Side-chain edits in a nanobody modelled against a Flavobacterium acyltransferase

The target is an acyltransferase from Flavobacterium, possibly a single domain of the full protein. Its site combines strands with neighbouring loops and mixes nonpolar side chains with several asparagines.

Target sequence: MEVQNKNSEIHIGNNVAISNAFSIECMTKVSIEDNVLIGHNCSLLDNDGHDLNIDKRRNGVVKSEPIHICQNVFLGSNVTVLKGVTIGENSIIGNGSIVTTNIPRNVIACGNPAKVVREL

Starting nanobody (VHH) sequence: QVQLQESGGGLVQPGGSLRLSCAASGSVFSINLMGWYRQTPGNQRELVATIIEENNINYADSLKGRFTISRENAENTVYLQMNSLKPEDTAIYYCKYLDLSSPSLDDEYWGQGTQVTVSS

Predicted starting complex, target first:
């Protein structure tokens, strides 16, 4: 897990199970609530890494927004969650998904970008 | 590929208890969701409880505290302990199995249903 800002926070709740090769890139806040299951090779990135403007890539302002993984969420293998995303409680994210927008509670979502495919 | 065998339904008086069981066989997968849903005539099937592994458990909000889902990993069997049963719990209860290793999360299987009737 990498923390890149003095005021950044990572919160991990109780009974969270995380498989191999998990990565957090945190500039502002990443929270993972109770009973979350995370598959292999997942990444949570609360920031863009660099300013996306070509002239400012080395010394610009990196945009960041908090990530919130609510309780009982299941992340499959090879899931990437981008800045500002909240994944609602009990929801399931299928293998290989790229989550770019909020996911409601109690749904199954997958794809790149991840879309709700049905309710639980 | 996966077959589900349900048992444990029946007639019970209000305030009584039943324990449903569902055994999965065939081409079962190590990462799966199993659970229970119920349906009354003319209504959509509704979530009762789901479980992934032993600790990722989701209950319908209205049923928390009265129903307990559990599973024995060695047998690929899931149980639903239903306590303090009420007439409104009368329904056909269906076991569900979802293969969580599937990229699209489309590989779901359902049991035949078992009738639970709560009446004096």
């Amino acid at each position: 897990m990498e923390v890149q800002n003095k005021n950044s926070e990572i919160h991990i709740g109780n009974n969270v199970a995380i498989s191999n090769a998990f990565s957090i890139e945190c500039m502002t806040k990443v929270s993972i609530e109770d009973n979350v299951l995370i598959g292999h090779n997942c990444s949570l990135l609360d920031n863009d890494g660099h300013d996306l403007n070509i002239d400012k890539r080395r010394n610009g302002v990196v945009k960041s927004e908090p990530i919130h993984i609510c309780q009982n969420v299941f992340l499959g293998s090879n899931v990437t969650v981008l800045k500002g995303v909240t994944i609602g409680e009990n929801s399931i994210i299928g293998n290989g998904s790229i989550v770019t927008t909020n996911i409601p509670r109690n749904v199954i979502a997958c794809g790149n970008p991840a879309k709700v495919v049905r309710e639980l | 590929q996966v077959q589900l065998q349900e048992s444990g339904g029946g007639l019970v008086q209000p305030g009584g208890s039943l324990r449903l069981s569902c055994a999965a066989s065939g081409s079962v997968f190590s990462i799966n969701l199993m659970g229970w849903y119920r349906q009354t005539p003319g209504n959509q099937r509704e979530l009762v409880a789901t479980i992934i592994e032993e600790n990722n458990i989701n209950y319908a909000d209205s049923l928390k505290g009265r129903f307990t889902i559990s599973r024995e990993n060695a047998e690929n069997t899931v149980y639903l302990q239903m306590n303090s049963l009420k007439p409104e719990d009368t329904a056909i209860y269906y076991c569900k199995y979802l293969d969580l290793s599937s990229p699209s999360l489309d590989d779901e299987y359902w049991g035949q249903g078992t009738q639970v009737t709560v009446s004096s």

Numbering is sequential along each chain rather than by an antibody scheme. All structures and changes in binding described here are computed, and none is measured. Each trial edits the best design so far, called the parent, and edits always refer to nanobody residues.

The site includes the target's nonpolar L37, F74, I92, I108 and L120, its asparagines N15, N35, N72, N90 and N95, and its positively charged R118. In the starting model, CDR1 reaches F74, CDR2 lies along N15, N35, L37, N72 and N90, and CDR3 runs from F74 and I92 to I108 and R118. The nanobody's framework Y37 rests against target L120.

In trial 1, predicted affinity after V28→I/F29→A/S102→N stands far below that of the parent. V28 and F29 in CDR1 have no stable contact with the target, and S102 in CDR3 only grazes target N95. The variant cannot be placed reliably, and the old contacts do not explain why. Losing the F29 ring might unsettle CDR1, but that edit is not tested alone.

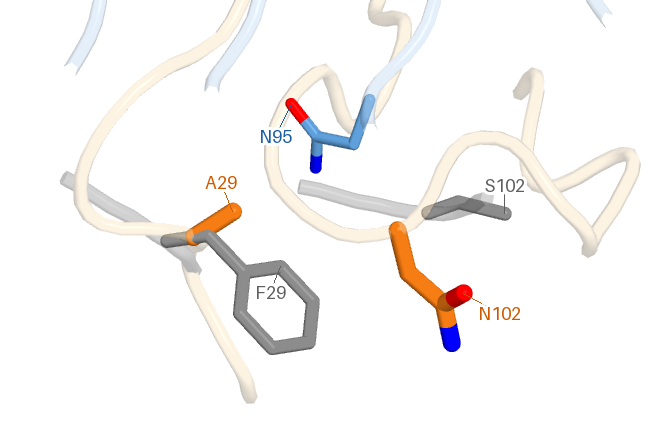
S102→N and F29→A with target N95, overlaid on the parent's pose, with old side chains gray, new ones orange and target residues blue. Each close-up shows one of several predicted models, with close polar atoms joined by dashes; some don't hold up in repeat predictions, and the text doesn't count them.

In trial 2, the prediction for L33→F is that binding is up. This CDR1 leucine hardly reaches target I92 and L120, whereas phenylalanine sits against both. The larger ring probably fills space beside these nonpolar side chains and buries more of their surface. F33 is carried forward in the new parent.

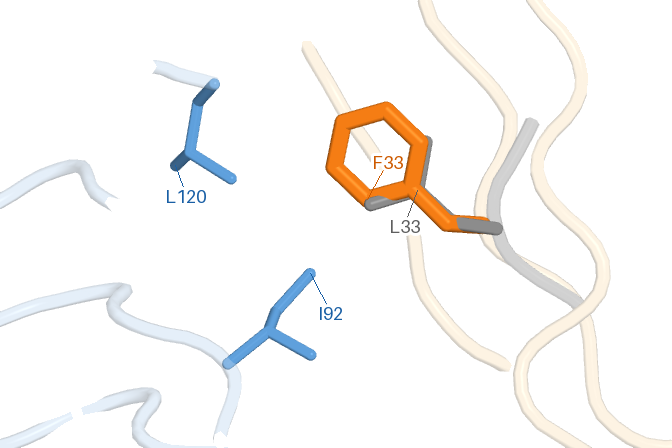
L33→F with target I92 and L120.

In trial 3, following F33→M/L100→T/L105→I, modelled binding is greatly reduced. In the parent, F33 meets target I92 and L120, L100 covers target F74 and I92, and L105 lies against target G94 and I108 while its backbone hydrogen-bonds to R118. The variant has no dependable binding mode. Exchanging a ring for a flexible chain and the leucines for β-branched residues could spoil the nonpolar fit at any of these positions.

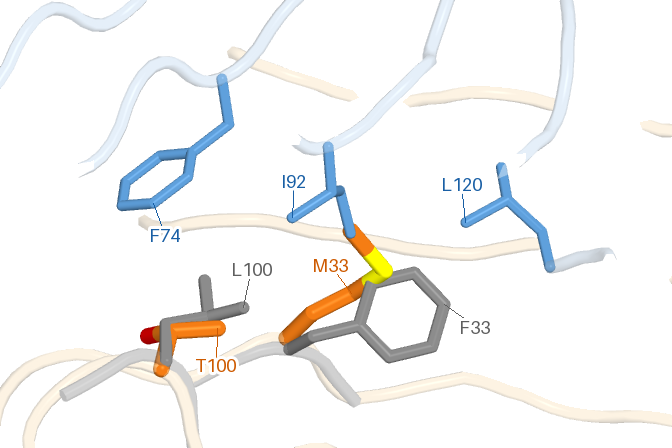
L100→T and F33→M with target F74, I92 and L120, overlaid on the parent's pose.

In trial 4, S102→G appears in the model to compromise binding severely. Serine only brushes target N95, while glycine makes a backbone hydrogen bond to it, so the contacts do not account for the loss. One possibility is that serine helps hold CDR3 in shape and glycine leaves it too flexible. An added hydrogen bond does not by itself make a better design.

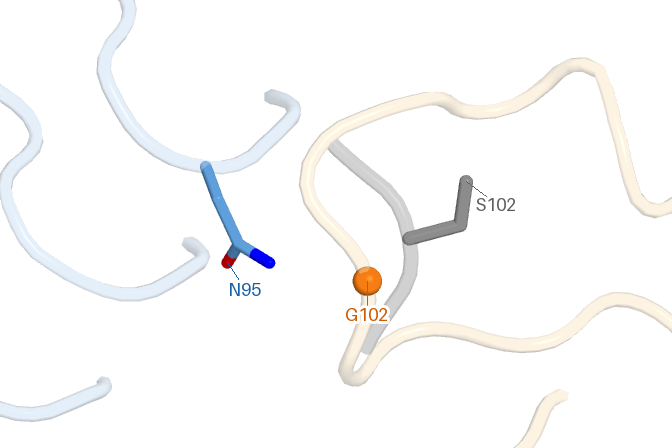
S102→G with target N95.

Trial 5 makes I52→L/E53→Y/L98→I, and predicted binding worsens sharply. The parent's I52 in CDR2 fits against target L37, F74 and I92. E53 has only slight contact with target L37, as does L98 in CDR3 with target I108 and R118. No reliable complex emerges. Leucine keeps the size of isoleucine but moves its branch point, which may matter in a close fit, although the other edits could equally be responsible.

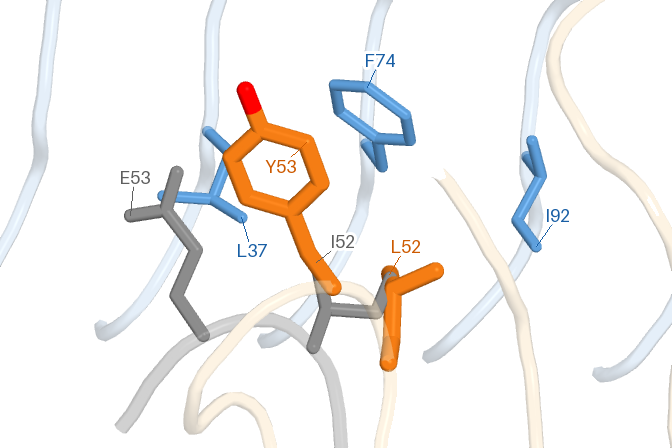
I52→L and E53→Y with target L37, F74 and I92.

In trial 6, computed affinity after E53→Q/L100→A/S101→V stands well below the parent's. The edits remove a charge at the fringe of target L37, shorten the leucine covering target F74 and I92, and add branching at S101, whose backbone hydrogen-bonds to target N95. The variant's placement is uncertain. Alanine would be expected to leave nonpolar surface uncovered, but its share of the loss is unknown.

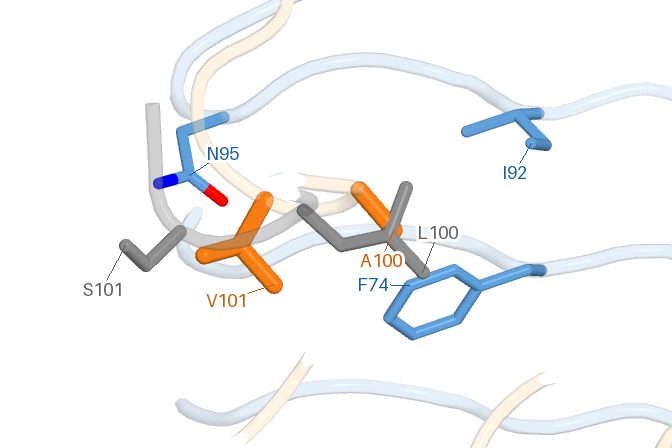
L100→A and S101→V with target F74, I92 and N95.

In trial 7, the forecast for I52→F/L100→W is that binding is steeply down. Both original side chains lie against target F74 and I92, with I52 also reaching target L37, and the variant finds no convincing pose. Aromatic rings on the same, already covered patch may crowd it. Added bulk, helpful at nanobody position 33, is evidently no general remedy.

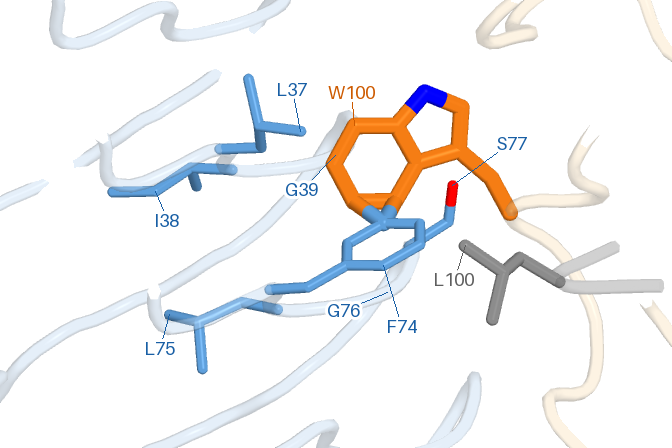
L100→W with target L37, F74 and nearby residues.

In trial 8, following N56→L/L98→Q, predicted binding is much weaker. N56 in CDR2 hydrogen-bonds to the backbone of target N35 and N72 and rests against target L37 and N72, while L98 only skims the target. The model cannot settle on a complex. Leucine is about the size of asparagine but has no amide, so it may leave target backbone groups without partners. The effect of Q98 cannot be separated.

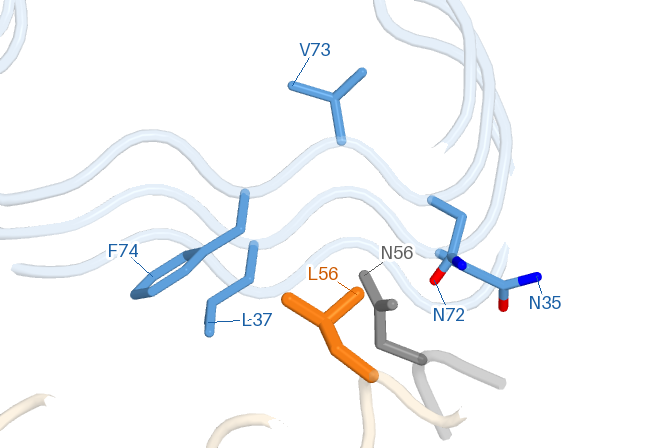
N56→L with target N35, L37, N72, V73 and F74.

In trial 9, L105→Q appears to undermine modelled binding heavily. Leucine sits against target G94 and I108 and makes a backbone hydrogen bond to target R118, whereas the glutamine variant has no trustworthy pose. Here the loss belongs to a single edit. Glycine lacks a side chain and isoleucine is nonpolar, so this surface probably suits the shape and greasiness of leucine and offers little to a polar amide.

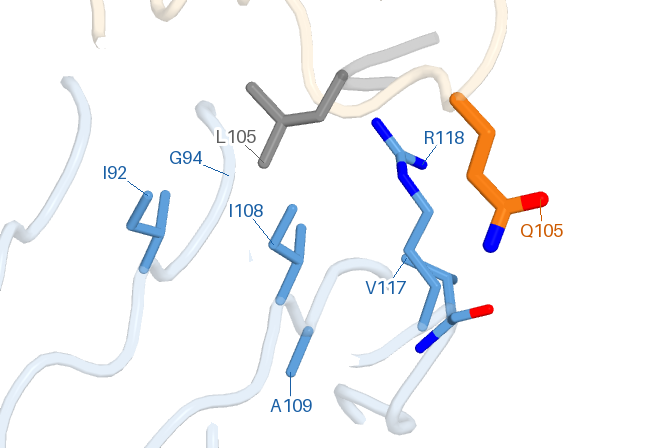
L105→Q with target G94, I108, R118 and their neighbours, overlaid on the parent's pose.

Trial 10 makes F33→I/I52→M/N56→S, and computed binding deteriorates greatly. The edits remove the ring beside target I92 and L120, put a flexible chain over target L37, F74 and I92, and shorten the residue that bonds to the backbone of target N35 and N72. The variant is not placed with confidence. Serine can form hydrogen bonds but may lack the reach of asparagine, and either of the other edits could loosen the fit.

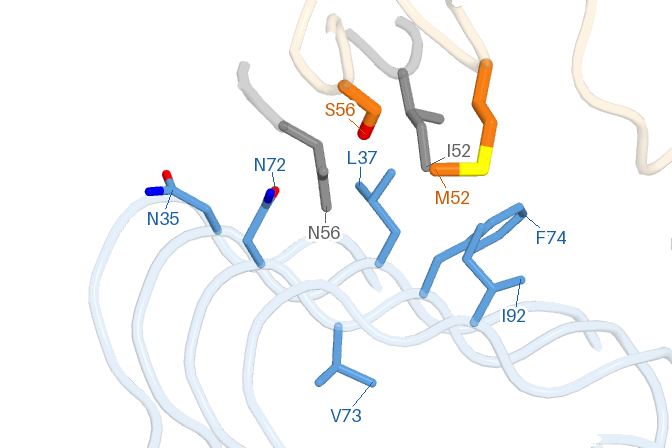
N56→S and I52→M with target N35, L37, N72, F74 and I92.

In trial 11, expected affinity after I57→Q/L98→D/S102→Y stands far beneath the parent's. I57 in CDR2 bonds to target N72 through its backbone, which glutamine could in principle also do. L98 is at the edge of target I108 and R118, and S102 at the edge of target N95. Although aspartate might seem a good partner for R118, no credible complex results. The old contacts give no clear cause.

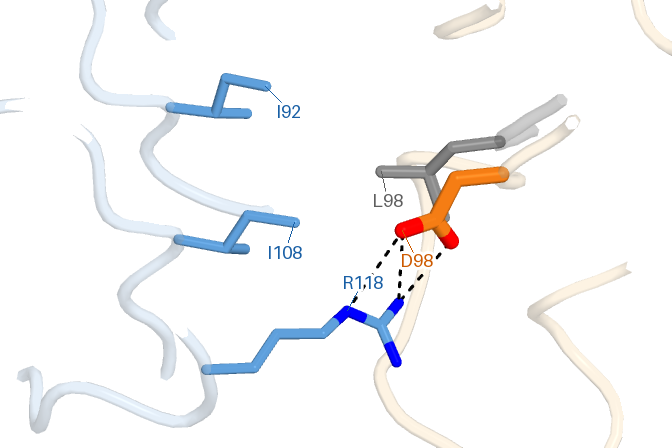
L98→D with target I92, I108 and R118.

In trial 12, the prediction for L98→G/D106→I is that binding is down by a wide margin. Both CDR3 residues make only glancing contact with target R118, and L98 also with target I108, yet the variant has no well-defined pose. Lost contacts seem insufficient to explain this. Every variant replacing L98 has fared badly, which hints that it supports the loop, but each carries other edits too.

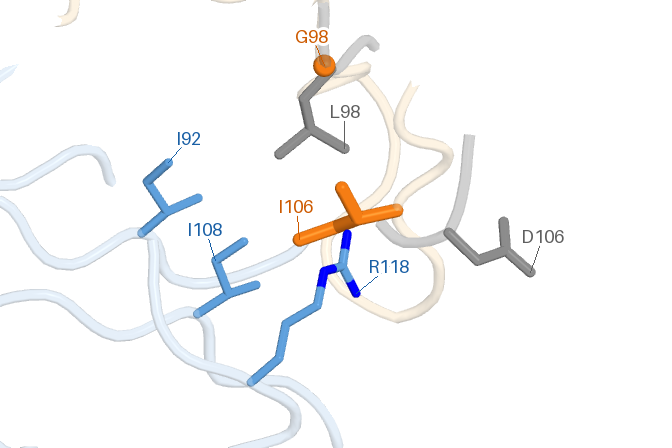
D106→I and L98→G with target I92, I108 and R118, overlaid on the parent's pose.

In trial 13, following F33→R/I52→K/P103→T, modelled binding is drastically reduced. F33 and I52 together cover target L37, F74, I92 and L120, while P103 lightly touches target G94, N95 and C110. The variant's position is unresolved. Burying positive charges against nonpolar side chains is likely to be costly, and removing proline may also relax CDR3.

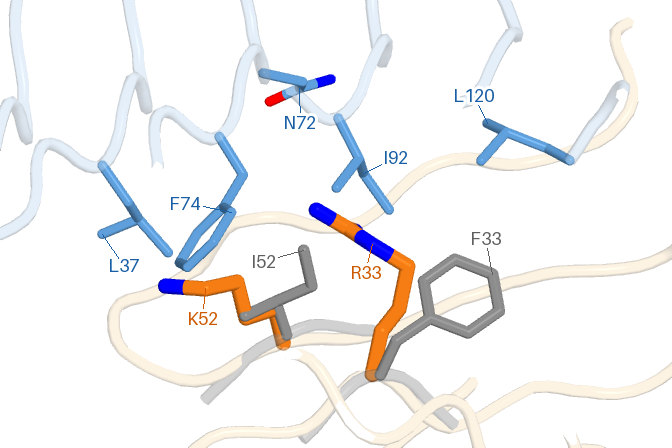
I52→K and F33→R with target L37, F74, I92 and L120, overlaid on the parent's pose.

In trial 14, N58→M/K96→R/D106→S appears to boost predicted binding. In CDR2, M58 keeps contact with target N90 but gives up the hydrogen bond that asparagine made to it. In CDR3, K96 grazes target L120, whereas R96 lies near the like charge of target R118, and S106 touches R118 as lightly as aspartate did. The unedited N56 gains a hydrogen bond to target N72. That bond may offset the apparent costs, but the contacts explain the gain only partly and no single edit can be credited. All three edits pass into the new parent.

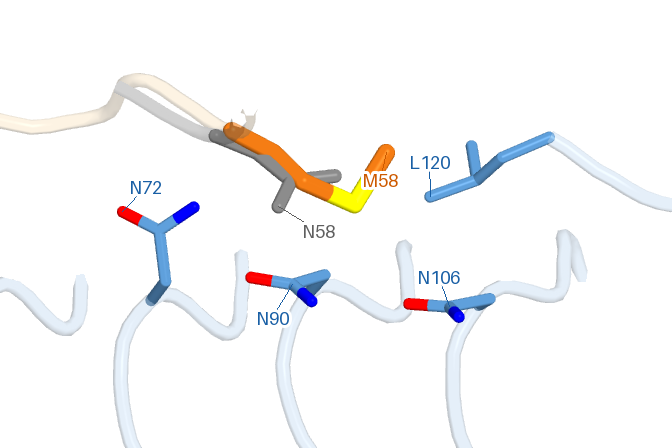
N58→M with target N72, N90, N106 and L120.

Trial 15 makes R96→Y/L100→F, and predicted binding falls steeply. Tyrosine removes the positive charge beside target R118, and phenylalanine replaces the leucine on target F74 and I92. Despite the possible relief of repulsion, the model finds no reliable arrangement. Smaller and larger residues at position 100 have now both accompanied losses, suggesting that leucine is the size that fits, though it is never edited alone.

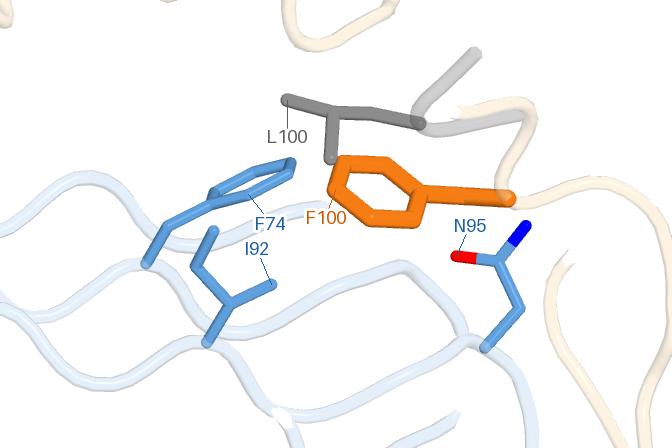
L100→F with target F74, I92 and N95.

In trial 16, modelled affinity after E53→V/S104→A/L105→E stands far below that of the parent. In this parent, E53 rests against target L37, S104 just reaches target C110, and L105 still lies on target G94 and I108. The variant has no secure pose. Although target R118 is close, glutamate at 105 would put a charge on nonpolar surface, a plausible liability given the result with glutamine alone.

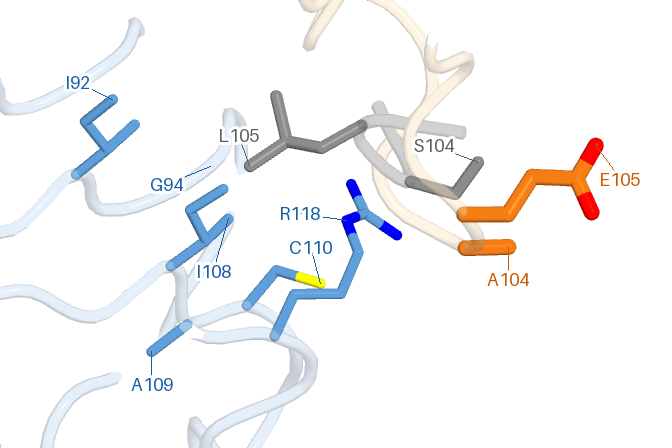
L105→E and S104→A with target G94, I108, C110 and R118, overlaid on the parent's pose.

In trial 17, the forecast for I52→S/P103→L/L105→Y is that binding is sharply down. Serine shortens the side chain covering target L37 and F74, leucine replaces a proline that skims target N95 and C110, and tyrosine brings a large ring to the position facing target G94 and I108. The model gives no firm placement. Too little bulk at 52 or too much at 105 could contribute, as could a looser CDR3.

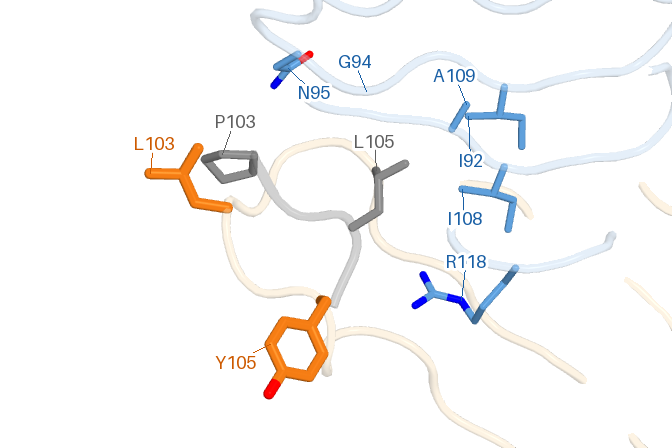
L105→Y and P103→L with target G94, N95, I108 and R118, overlaid on the parent's pose.

In trial 18, following S101→E/S104→D, predicted binding is enhanced. S101 makes a backbone hydrogen bond to target N95, whereas E101 only brushes it. Conversely, D104 settles against target C110, which serine hardly reached. The closer fit may help, as might added negative charge on a loop that carries R96 near target R118, but neither edit is isolated. Both are kept.

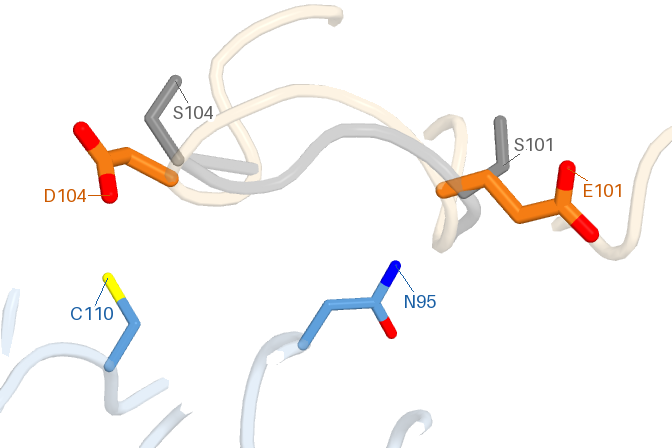
S104→D and S101→E with target N95 and C110.

The best design overall is that of trial 18, which differs from the start by L33→F/N58→M/K96→R/S101→E/S104→D/D106→S. It is predicted to bind far better than the starting nanobody, and its interface is modelled with confidence. In this model, R96 also hydrogen-bonds to the backbone of target E119, and framework L47 joins Y37 against target L120.

Final sequence: QVQLQESGGGLVQPGGSLRLSCAASGSVFSINFMGWYRQTPGNQRELVATIIEENNIMYADSLKGRFTISRENAENTVYLQMNSLKPEDTAIYYCRYLDLESPDLSDEYWGQGTQVTVSS

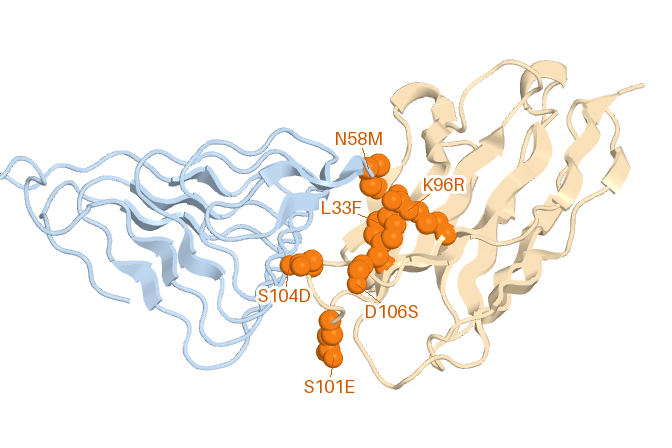
The final complex, with the target pale blue, the nanobody pale orange and side chains that differ from the start as orange spheres.

For this target, the predictions favor closely fitted nonpolar side chains at the centre of the interface. Single edits support phenylalanine at nanobody position 33, against target I92 and L120, and leucine at 105, against target G94 and I108. Combined edits suggest keeping I52 and L100 over the patch formed by target L37, F74 and I92, where the untested I31 also meets F74.

Around this centre, the favored design has an asparagine at 56 to bond with target N35 and N72, backbone hydrogen bonds from I57 to target N72 and from L105 to target R118, and a salt bridge from the untested E108 to R118. M58, R96 and S106 are favored as a set, as are the acidic E101 and D104. The predictions argue against glycine at 102 and glutamine at 105. Less directly, they discourage polar or charged residues on the nonpolar patch, changes of size or shape at 52, 100 and 105, and replacing L98, however slight its contact with the target.